# Minibinder against a *Streptomyces* serine protease

The target is a serine protease from *Streptomyces*; the sequence used may be one domain of it.

Target sequence: MKTVGAGLTAAALLLLAGATPSAHADTGNWLMLSVSHGENTTAGTEDGTLLRCDPPGGGHPHAEEACAQLSQADGRITALPAEDALCPMIYAPVTAHAEGMWRDRPVTWTETFPNTCTLRAHTGALFALDGT

Starting minibinder sequence: SRRRRLREYQRRYLEAIERKAAEAGLTEEETEEIKRVVYDVYLEELSYDPDEPPEPDPENYGKKGEKEGEVVGLVDPEEDARRLVEAVKERRRR

Predicted structure:
């Protein structure tokens, strides 16, 4: 007669193991975004626009769109689907900067574009900032 | 005045687009698409006034403003209108 009931209330422990802690710890999906006139960024982006994702939020005017596009690129700004946009060759450069976290990966990106049309074509809603 | 020259530049640009688009057989919708993009970028330039940008006149076409990392330049409207029209024509052939 071999009843196994002694040690295996461990099955109850397995049921408790299914109650994982909340995944709301904070490392999150967020970027501080800025656009500067000229070929140089203004370092110290404390004045930038915050984007949060999962859920979309922060101060970004198009957070839902920006997060969706960024998620499709797995947080890689260089992998955002660039549109084949019609942009005039007016040279009025802007420098875009992003710094933050995508899940557990740090993100740092800076690029200069000939004008805001080309910036928008390469970054979609991510850098569609209203200048707040 | 700078504002008057900017308006003259814009007019020349939009007129060149209309002429080049007609020559290339673009539709009215395609032509308006190009004009709108140029107008929108140009309005941003009109509202932005870094200290000493180049003025929009023929002697400044294609030049950069050489002031401490801030660069503003204008293209020749005829040349860029041709390029934009050709880009749309190439896009529709795909």
């Amino acid at each position: 007669m071999k009843t196994v009931g002694a040690g295996l209330t461990a099955a109850a422990l397995l049921l408790l193991a299914g109650a994982t802690p909340s995944a709301h710890a904070d490392t999150g999906n967020w970027l501080m975004l800025s656009v500067s006139h000229g070929e140089n960024t203004t370092a110290g982006t404390e004045d930038g626009t915050l984007l949060r994702c999962d859920p979309p939020g922060g101060g970004h005017p198009h957070a839902e769109e920006a997060c969706a596009q960024l998620s499709q690129a797995d947080g890689r700004i260089t992998a955002l689907p660039a549109e084949d946009a019609l942009c005039p060759m007016i040279y009025a450069p802007v420098t875009a900067h992003a710094e933050g976290m995508w899940r557990d990966r740090p993100v740092t990106w800076t690029e200069t574009f000939p004008n805001t049309c080309t910036l928008r074509a390469h970054t979609g809603a991510l850098f569609a900032l209203d200048g707040t | 005045s700078r504002r008057r020259r900017l308006r003259e530049y814009q007019r020349r640009y939009l007129e060149a687009i209309e002429r080049k688009a007609a020559e290339a057989g673009l539709t009215e919708e395609e032509t308006e698409e190009i004009k709108r993009v140029v107008y929108d970028v140009y309005l941003e330039e009109l509202s932005y006034d870094p200290d000493e940008p180049p003025e929009p006149d023929p002697e400044n076409y294609g030049k950069k403003g050489e002031k401490e990392g801030e660069v503003v330049g204008l293209v020749d409207p005829e040349e860029d209108a041709r390029r934009l029209v050709e880009a749309v024509k190439e896009r529709r052939r795909r």

Every structure and every binding outcome on this page was generated by a computer model, and none of it was measured in a laboratory.

## 1. I34W and R83I

The first step made two changes to the starting design. Ile34, in the binder's second helix, made only slight contact with the target's Leu86, and I34W replaced it with a large aromatic residue. Arg83, in the third helix, lightly brushed the target's Met89, and R83I swapped its charged side chain for a nonpolar one.

The I34W and R83I pair was predicted to compromise affinity for the target, so the starting design remained the current lead. The model did not place the variant reliably, so no new contacts can be read. Tryptophan's bulk may have been hard to fit, but the two changes were not separated.

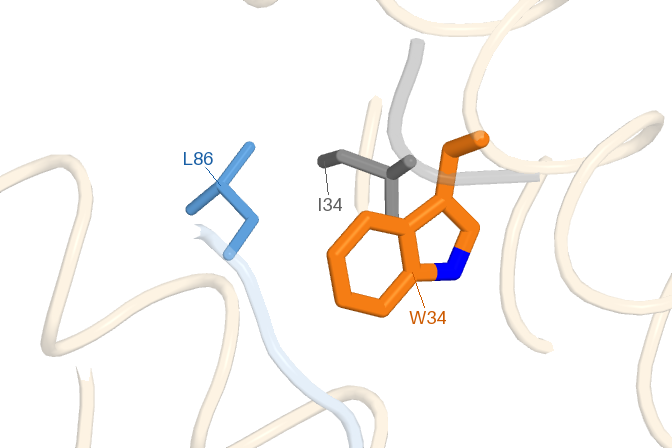
Close-up of I34W laid onto the earlier design's pose, with the old side chain in gray, the new one in orange and the target's Leu86 in blue. These views use one predicted model apiece and draw its polar contacts as dashes; the description keeps to bonds found in a majority of the models.

## 2. E33D and V38D

Both changes in this step lay in the second helix. Glu33 had no lasting contact with the target, and E33D shortened it while keeping its negative charge. Val38 rested against the target's Pro88, and V38D put a negative charge there.

According to the prediction, the E33D and V38D variant bound the target worse than the current lead, which was kept. Its placement was too uncertain to show new contacts. A likely reason is that a charged aspartate suits nonpolar Pro88 less well than valine does.

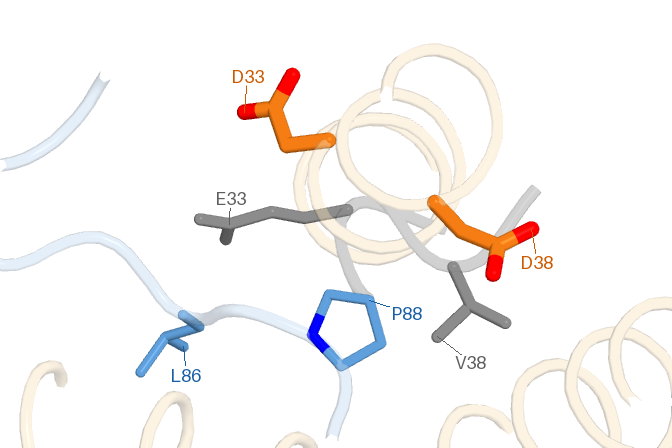
Close-up of V38D and E33D, with the target's Leu86 and Pro88.

## 3. D49P

This step made a single change. Asp49 sat in the loop after the second helix and had no lasting contact with the target. D49P removed its negative charge and introduced a proline.

If D49P is tested, it should come out ahead of the current lead, according to the model, and it became the new lead. Pro49 did not touch the target either, although the binder's predicted pose shifted. The benefit can be assigned to this change, but the contacts do not explain it.

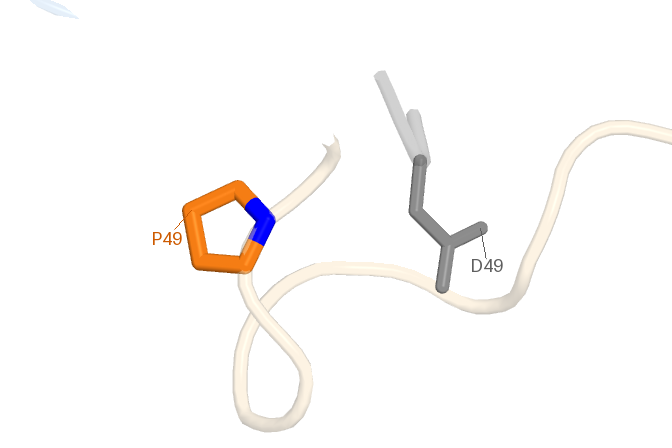
Close-up of D49P, with the old binder laid onto the new pose and no target residue close enough to be drawn.

## 4. V41M and R83V

Val41, in the second helix, sat against the target's Ile90 and Asn115, and V41M gave it a longer nonpolar side chain. In the current lead, Arg83 hydrogen-bonded through its side chain to the backbone of the target's Cys87 and rested against Met89. R83V replaced it with a small nonpolar residue.

In this computational screen, V41M with R83V was predicted to weaken binding severely, and the lead was unchanged. The new contacts could not be read with confidence. Valine cannot make arginine's side-chain hydrogen bond, which may account for part of the loss, though V41M could also have contributed.

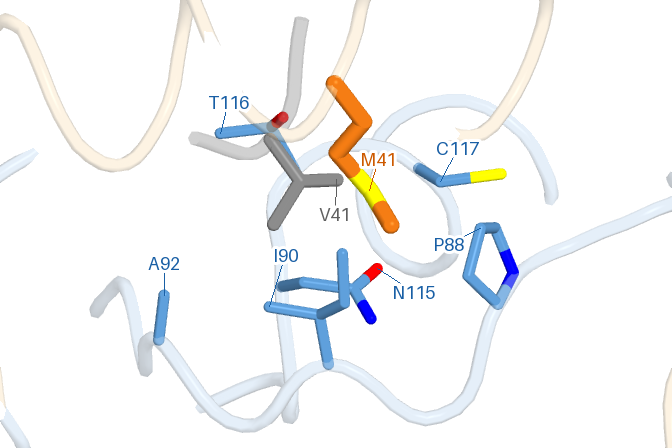
Close-up of V41M, with the target's Pro88, Ile90, Ala92, Asn115, Thr116 and Cys117.

## 5. Y61F and R83E

Tyr61, in the long loop between the second and third helices, lay against the target's Tyr91. Y61F kept the aromatic ring but removed the hydroxyl. Arg83 still bonded to the backbone of the target's Cys87 and touched Met89, and R83E reversed its charge.

The Y61F and R83E pair was predicted to compromise affinity for the target by a wide margin, and the current lead stayed. No dependable pose came out of the model. Reversing the charge at position 83 is a plausible cause, but this step alone could not rule out an effect of Y61F.

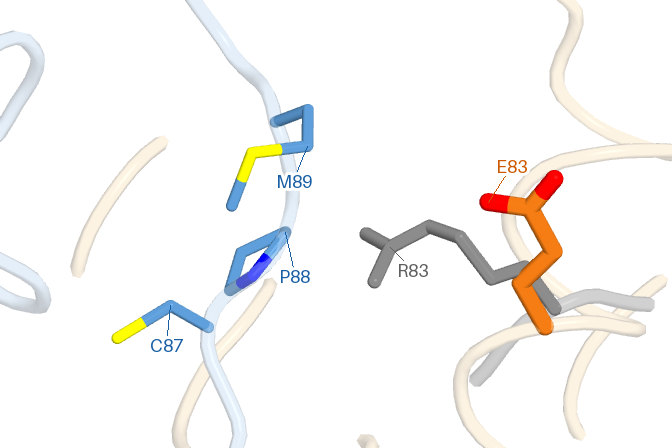
Close-up of R83E, with the target's Cys87, Pro88 and Met89.

## 6. R83K

Here Arg83 was changed alone. Its contacts in the current lead were the same: a side-chain hydrogen bond to the backbone of the target's Cys87, and packing against Met89. R83K kept the positive charge but gave it a smaller polar head group.

According to the prediction, the R83K variant bound the target far worse than the current lead, which was retained. Its contacts could not be resolved. As nothing else had changed, the loss belongs to this substitution. It suggests that positive charge alone was not enough, and that arginine's larger head group mattered.

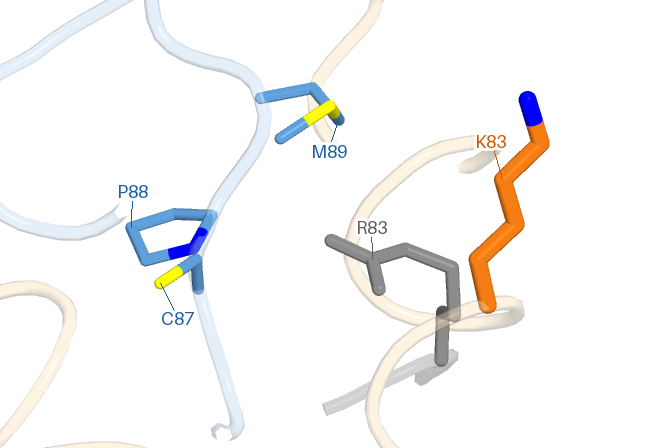
Close-up of R83K, with the target's Cys87, Pro88 and Met89.

## 7. L74V and K89L

Leu74, in the loop before the third helix, only grazed the target's Met89, and L74V trimmed it slightly. Lys89, near the end of the third helix, had no steady contact with the target. K89L exchanged its charge for a nonpolar side chain.

If L74V and K89L are tested together, the model says they should come out ahead of the current lead, and the pair was carried forward. Neither new residue held a steady contact with the target. The pose shifted, however, and the binder's Tyr42 came to rest on the target's Ile90. That added nonpolar contact may have helped, but the contacts do not show which change was responsible.

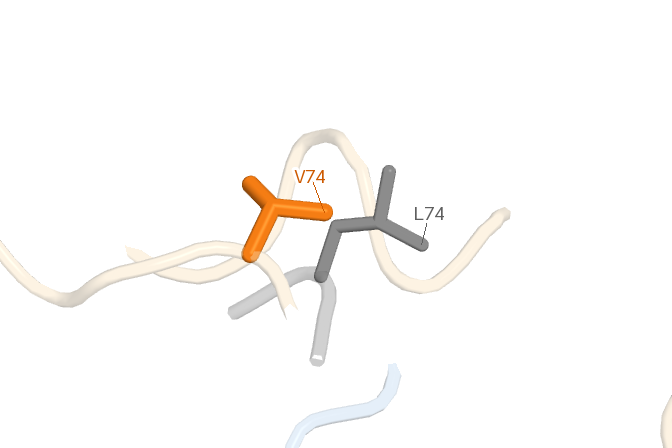
Close-up of L74V, with the old binder laid onto the new pose and no target residue close enough to be drawn.

## 8. Y13W and V75Y

Tyr13, in the first helix, hydrogen-bonded through its side chain to the backbone of the target's Met89 and lay against Ile90. Y13W put a larger aromatic residue there. Val75, in the loop before the third helix, sat against Met89, and V75Y enlarged it considerably.

In this computational screen, Y13W with V75Y was predicted to weaken binding severely, and the lead did not change. The model gave no trustworthy view of the new contacts. Both changes added bulk to the same part of the interface, so crowding is a reasonable inference, with the blame left undivided.

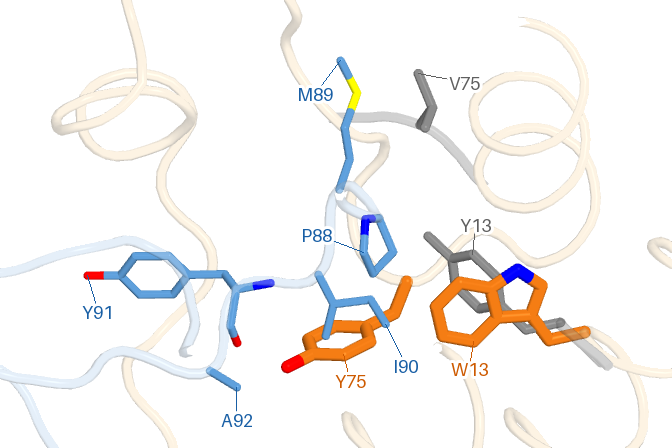
Close-up of Y13W and V75Y laid onto the earlier design's pose, with the target's Pro88, Met89, Ile90, Tyr91 and Ala92.

## 9. L84I and R94I

Leu84, in the third helix, packed against the target's Pro88. L84I kept the size and nonpolar character but changed the branching. Arg94, the binder's last residue, made no steady contact in this lead, and R94I removed its charge.

The L84I and R94I pair was predicted to compromise affinity for the target badly, and the current lead was kept. Yet Ile84 still met Pro88, and the binder's Tyr13, Ala87 and Arg91 gained contacts with the target's Pro88, Leu86 and the backbone of Asp84, respectively. The contacts therefore do not explain the result.

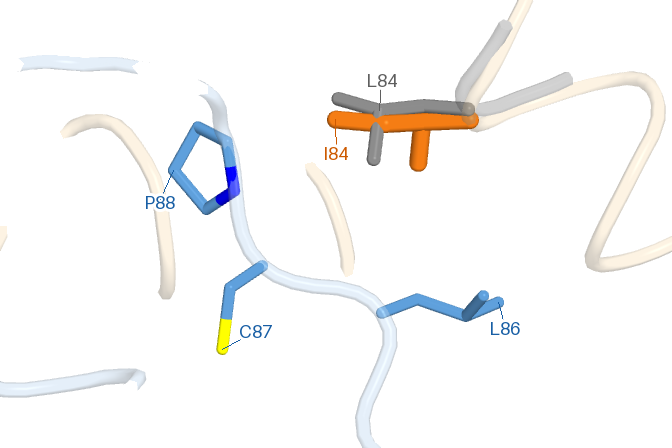
Close-up of L84I, with the target's Leu86, Cys87 and Pro88.

## 10. E52Q, D57E, P58T and D80P

Three of these changes fell in the long loop. Glu52 and Pro58 had no steady contact with the target, while Asp57 lightly touched Tyr91. The fourth was in the third helix, where Asp80 hydrogen-bonded through its side chain to the backbone of the target's Met89 and also packed against that residue.

According to the prediction, the four-change variant bound the target worse than the current lead, which stayed in place. Pro80 still met Met89 but had lost the hydrogen bond, as proline has no acidic side chain. The pose also shifted. Val75 lost Met89 and Arg83 lost its bond to Cys87, while Tyr13 gained Pro88. Losing these polar links probably hurt, but D80P was not isolated.

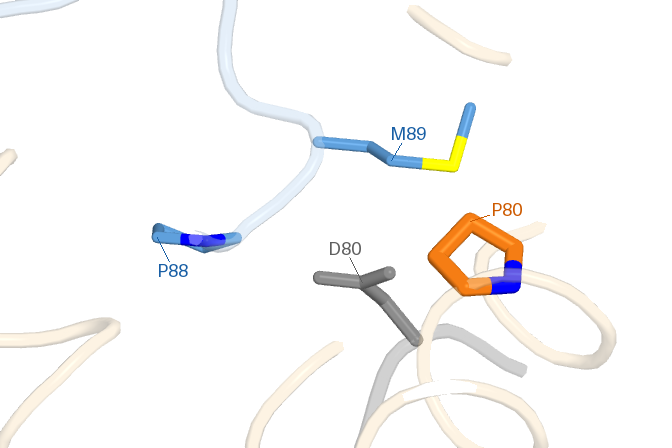
Close-up of D80P, with the target's Pro88 and Met89.

## 11. Y13H and E66R

Tyr13 again bonded to the backbone of the target's Met89 and lay against Ile90. Y13H replaced it with a smaller ring that was still polar. Glu66, in the long loop, had no steady contact with the target, and E66R reversed its charge.

If Y13H and E66R are tested together, they should come out ahead of the current lead by the model's reckoning, and they formed the new lead. His13 kept Ile90 but lost the hydrogen bond, and Arg66 touched nothing. The binder's Val37 gained the target's Cys117. That small nonpolar gain may have helped, but the credit cannot be divided.

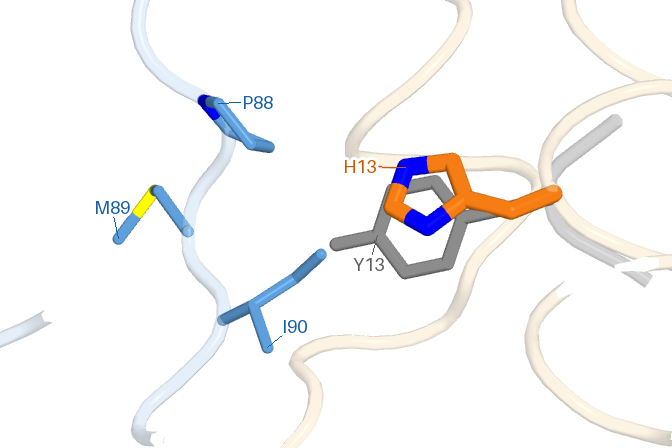
Close-up of Y13H, with the target's Pro88, Met89 and Ile90.

## 12. V41E, Y48K, V72A and R94V

Val41 was packed among the target's Pro88, Ile90 and Asn115, and V41E gave it a negative charge. Tyr48, in the loop after the second helix, lay on the target's His37, and Y48K replaced its ring with a charged chain. Val72, in the loop before the third helix, lightly touched Ile90 and Tyr91, and V72A shortened it. Arg94 formed a salt bridge with the target's Asp84, which R94V removed.

In this computational screen, the four changes together were predicted to weaken binding severely, and the lead stayed. Glu41 actually gained contacts, including side-chain hydrogen bonds to the backbone of Thr116 and Cys117. Lys48 held His37 and hydrogen-bonded to it, while Ala72 met Ala92. The lost salt bridge, or a charge set among nonpolar residues, may have outweighed these gains.

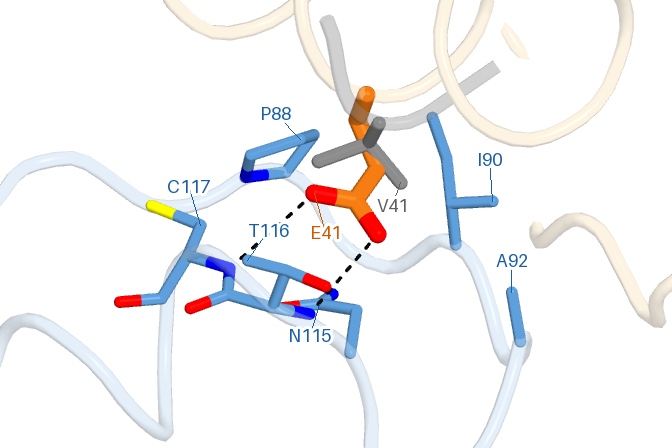
Close-up of V41E, with the target's Pro88, Ile90, Ala92, Asn115, Thr116 and Cys117.

## 13. Y48R and L84F

Tyr48 still lay on the target's His37, and Y48R replaced it with a long, positively charged residue. Leu84 packed against Pro88, and L84F gave it a bulkier aromatic side chain.

The Y48R and L84F pair was predicted to compromise affinity for the target, leaving the current lead as it was. Arg48 kept His37, and Phe84 spread over Leu86, Cys87 and Pro88. More contact did not bring a better prediction. Loss of the aromatic ring beside His37 is one possible reason, but the contacts do not settle it.

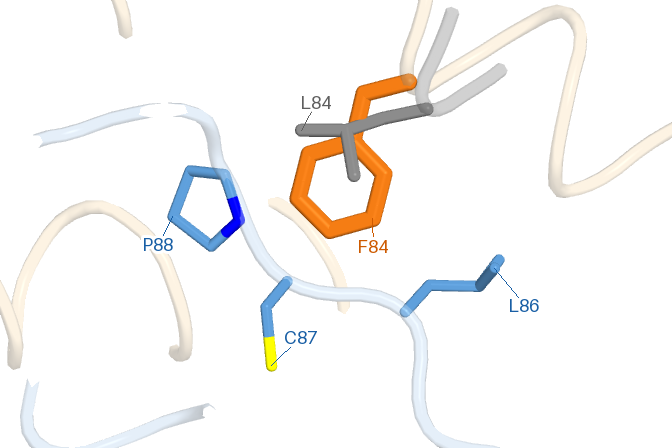
Close-up of L84F, with the target's Leu86, Cys87 and Pro88.

## 14. H13F and Y42F

His13 and Tyr42, in the first and second helices, both rested against the target's Ile90. H13F and Y42F kept a ring at each position but removed its polar groups.

According to the prediction, the H13F and Y42F variant bound the target far worse than the current lead, which was retained. Both phenylalanines still met Ile90, and Phe13 also reached Pro88. Nonpolar contact was therefore preserved, so the lost polarity is the likelier cause, although neither change was tried alone.

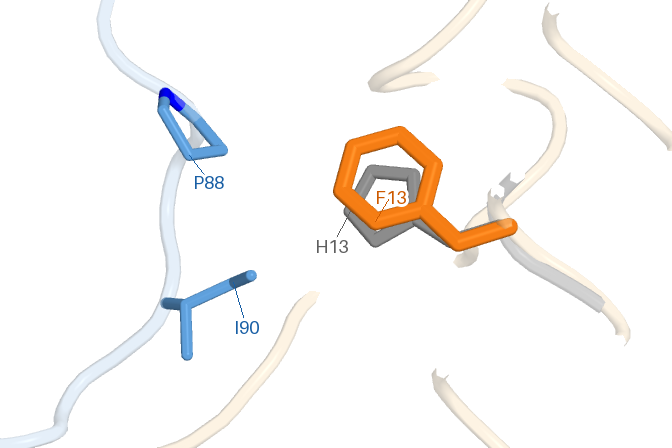
Close-up of H13F, with the target's Pro88 and Ile90.

## 15. E8R, E68G, G73F and P77I

Glu8 in the first helix, Glu68 in the long loop and Pro77 in the third helix had no steady contact with the target. E8R reversed a charge, E68G removed one, and P77I introduced a nonpolar side chain. Gly73, in the loop before the third helix, just reached the target's Met89 and Tyr91, and G73F gave it a large aromatic side chain.

If these four changes are tested together, the model expects them to come out ahead of the current lead, and they were adopted. Phe73 packed against Ile90 and Ala92, while the other three new residues touched nothing. With a shift in pose, Val71 gained His37, Val72 gained Tyr91, and Val74 formed a backbone-to-backbone hydrogen bond with Tyr91. Contacts from Val37 to Cys117, Glu45 to Ala92 and Arg94 to Asp84 were lost. Phe73's nonpolar surface probably helped, but it was not tested alone.

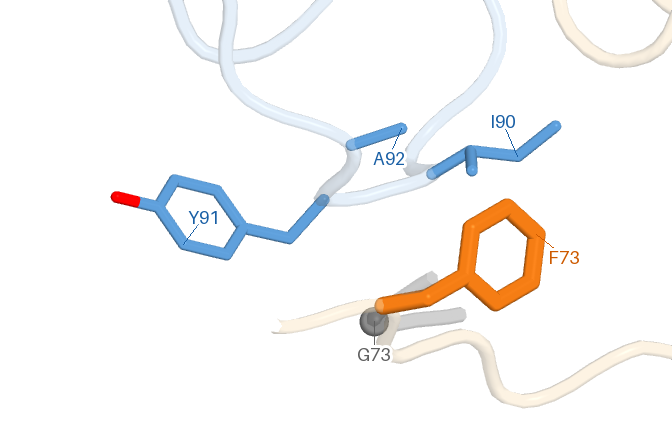
Close-up of G73F, with the old binder laid onto the new pose and the target's Ile90, Tyr91 and Ala92.

## 16. V41M and V72P

Val41 sat against the target's Pro88, Ile90 and Asn115, and V41M lengthened it. Val72 now packed against Tyr91 and Pro93, and V72P replaced it with proline.

In this computational screen, V41M with V72P was predicted to weaken binding, and the lead was unchanged. Both new residues kept the same target neighbors as the old ones, so the contacts do not explain the loss. Methionine's extra length may have fitted less well.

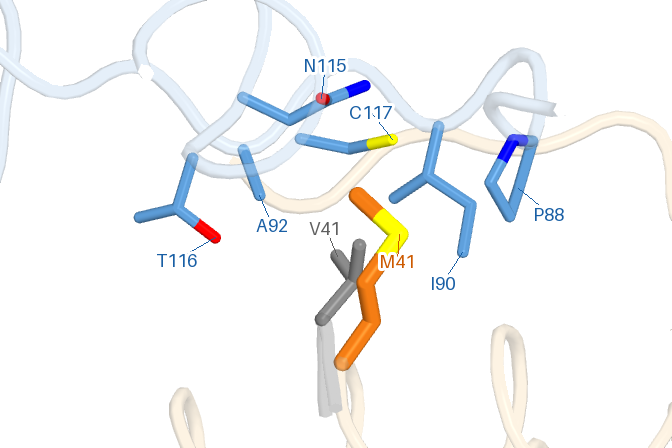
Close-up of V41M, with the target's Pro88, Ile90, Ala92, Asn115, Thr116 and Cys117.

## 17. V72A and V74A

Val72 packed against the target's Tyr91 and Pro93, while Val74 held Tyr91 through a backbone-to-backbone hydrogen bond. V72A and V74A trimmed both side chains.

The V72A and V74A pair was predicted to spare affinity for the target, ending about level, and the current lead was not replaced. Ala72 kept Tyr91 but lost Pro93. Ala74 kept its hydrogen bond, as expected for a link that does not use the side chain. Glu33 also gained contact with Leu86.

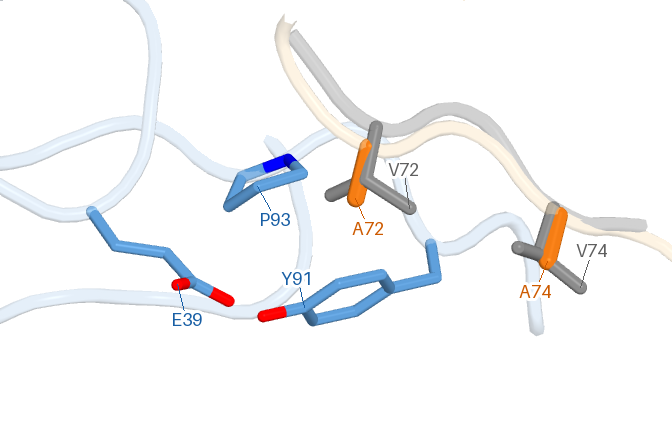
Close-up of V72A and V74A, with the target's Glu39, Tyr91 and Pro93.

## 18. Y48I, V71M, V72G and L84S

Tyr48 lay against the target's His37 and Val94, and Y48I removed its ring. Val71 also met His37, and V71M lengthened it. Val72 packed against Tyr91 and Pro93, and V72G removed its side chain. Leu84 packed against Leu86 and Pro88, and L84S made it small and polar.

According to the prediction, the four-change variant bound the target far worse than the current lead, which was kept. Ile48 held His37 but lost Val94, Met71 and Ser84 lost their contacts, and Gly72 made only faint ones. The pose shifted, and Glu45 lost His37 while Glu44 gained it. The broad loss of nonpolar contact probably explains much of the result, but not which change cost most.

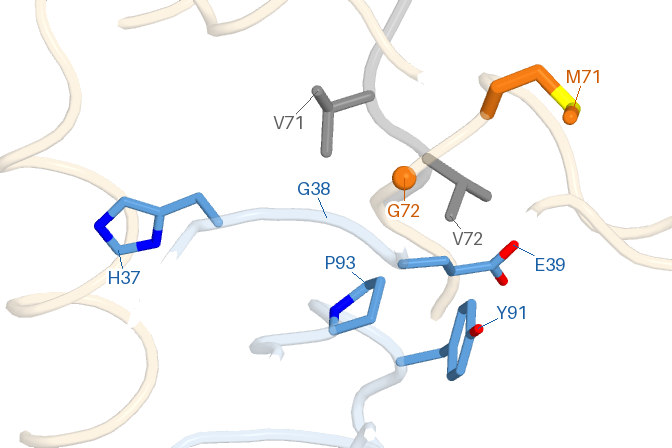
Close-up of V72G and V71M, with the target's His37, Gly38, Glu39, Tyr91 and Pro93.

## What this target wants from a binder

The best design overall was the lead formed in step 15, which was predicted to bind far better than the starting design.

Final minibinder sequence: SRRRRLRRYQRRHLEAIERKAAEAGLTEEETEEIKRVVYDVYLEELSYPPDEPPEPDPENYGKKGRKGGEVVFVVDIEEDARRLVEAVLERRRR

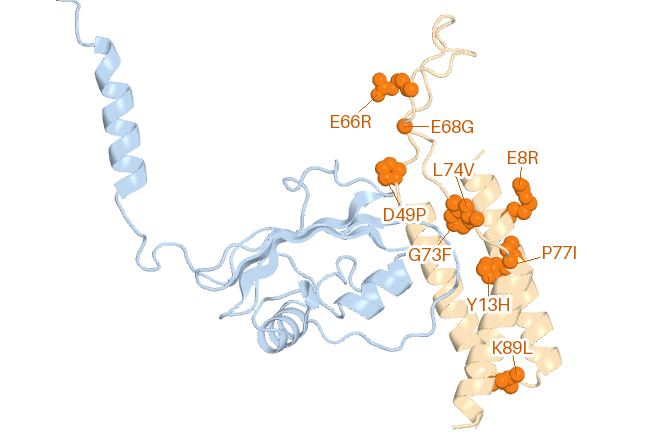
The whole final complex, with the target in pale blue, the binder in pale orange and the side chains that differ from the start shown as orange spheres.

The predictions favor a largely nonpolar surface over the target's Leu86 to Pro93 stretch, pinned by a few exact polar links. Arg83 is the clearest of these. Its side chain bonds to the backbone of Cys87, and lysine alone in its place was predicted to be far worse. Asp80 makes a similar link to Met89 and looks worth keeping, though D80P was tried only alongside other changes.

Among the nonpolar positions, Val41 and Leu84 are best left alone: every replacement tried there was in a losing combination, including some that kept or added contacts. Val38 suits Pro88, and a charge there is best avoided. Phe73 appears useful against Ile90 and Ala92. Position 72 is more forgiving, since alanine there, paired with V74A, left the prediction about level.

At position 13, histidine was in a winning pair, while tryptophan and phenylalanine were in losing ones, so a modest, polar ring seems the safest choice. Tyr48 should probably keep its aromatic ring beside His37, as lysine, arginine and isoleucine all appeared in weaker variants. Contact alone is a poor guide here, because several variants gained neighbors and were still predicted to bind less well.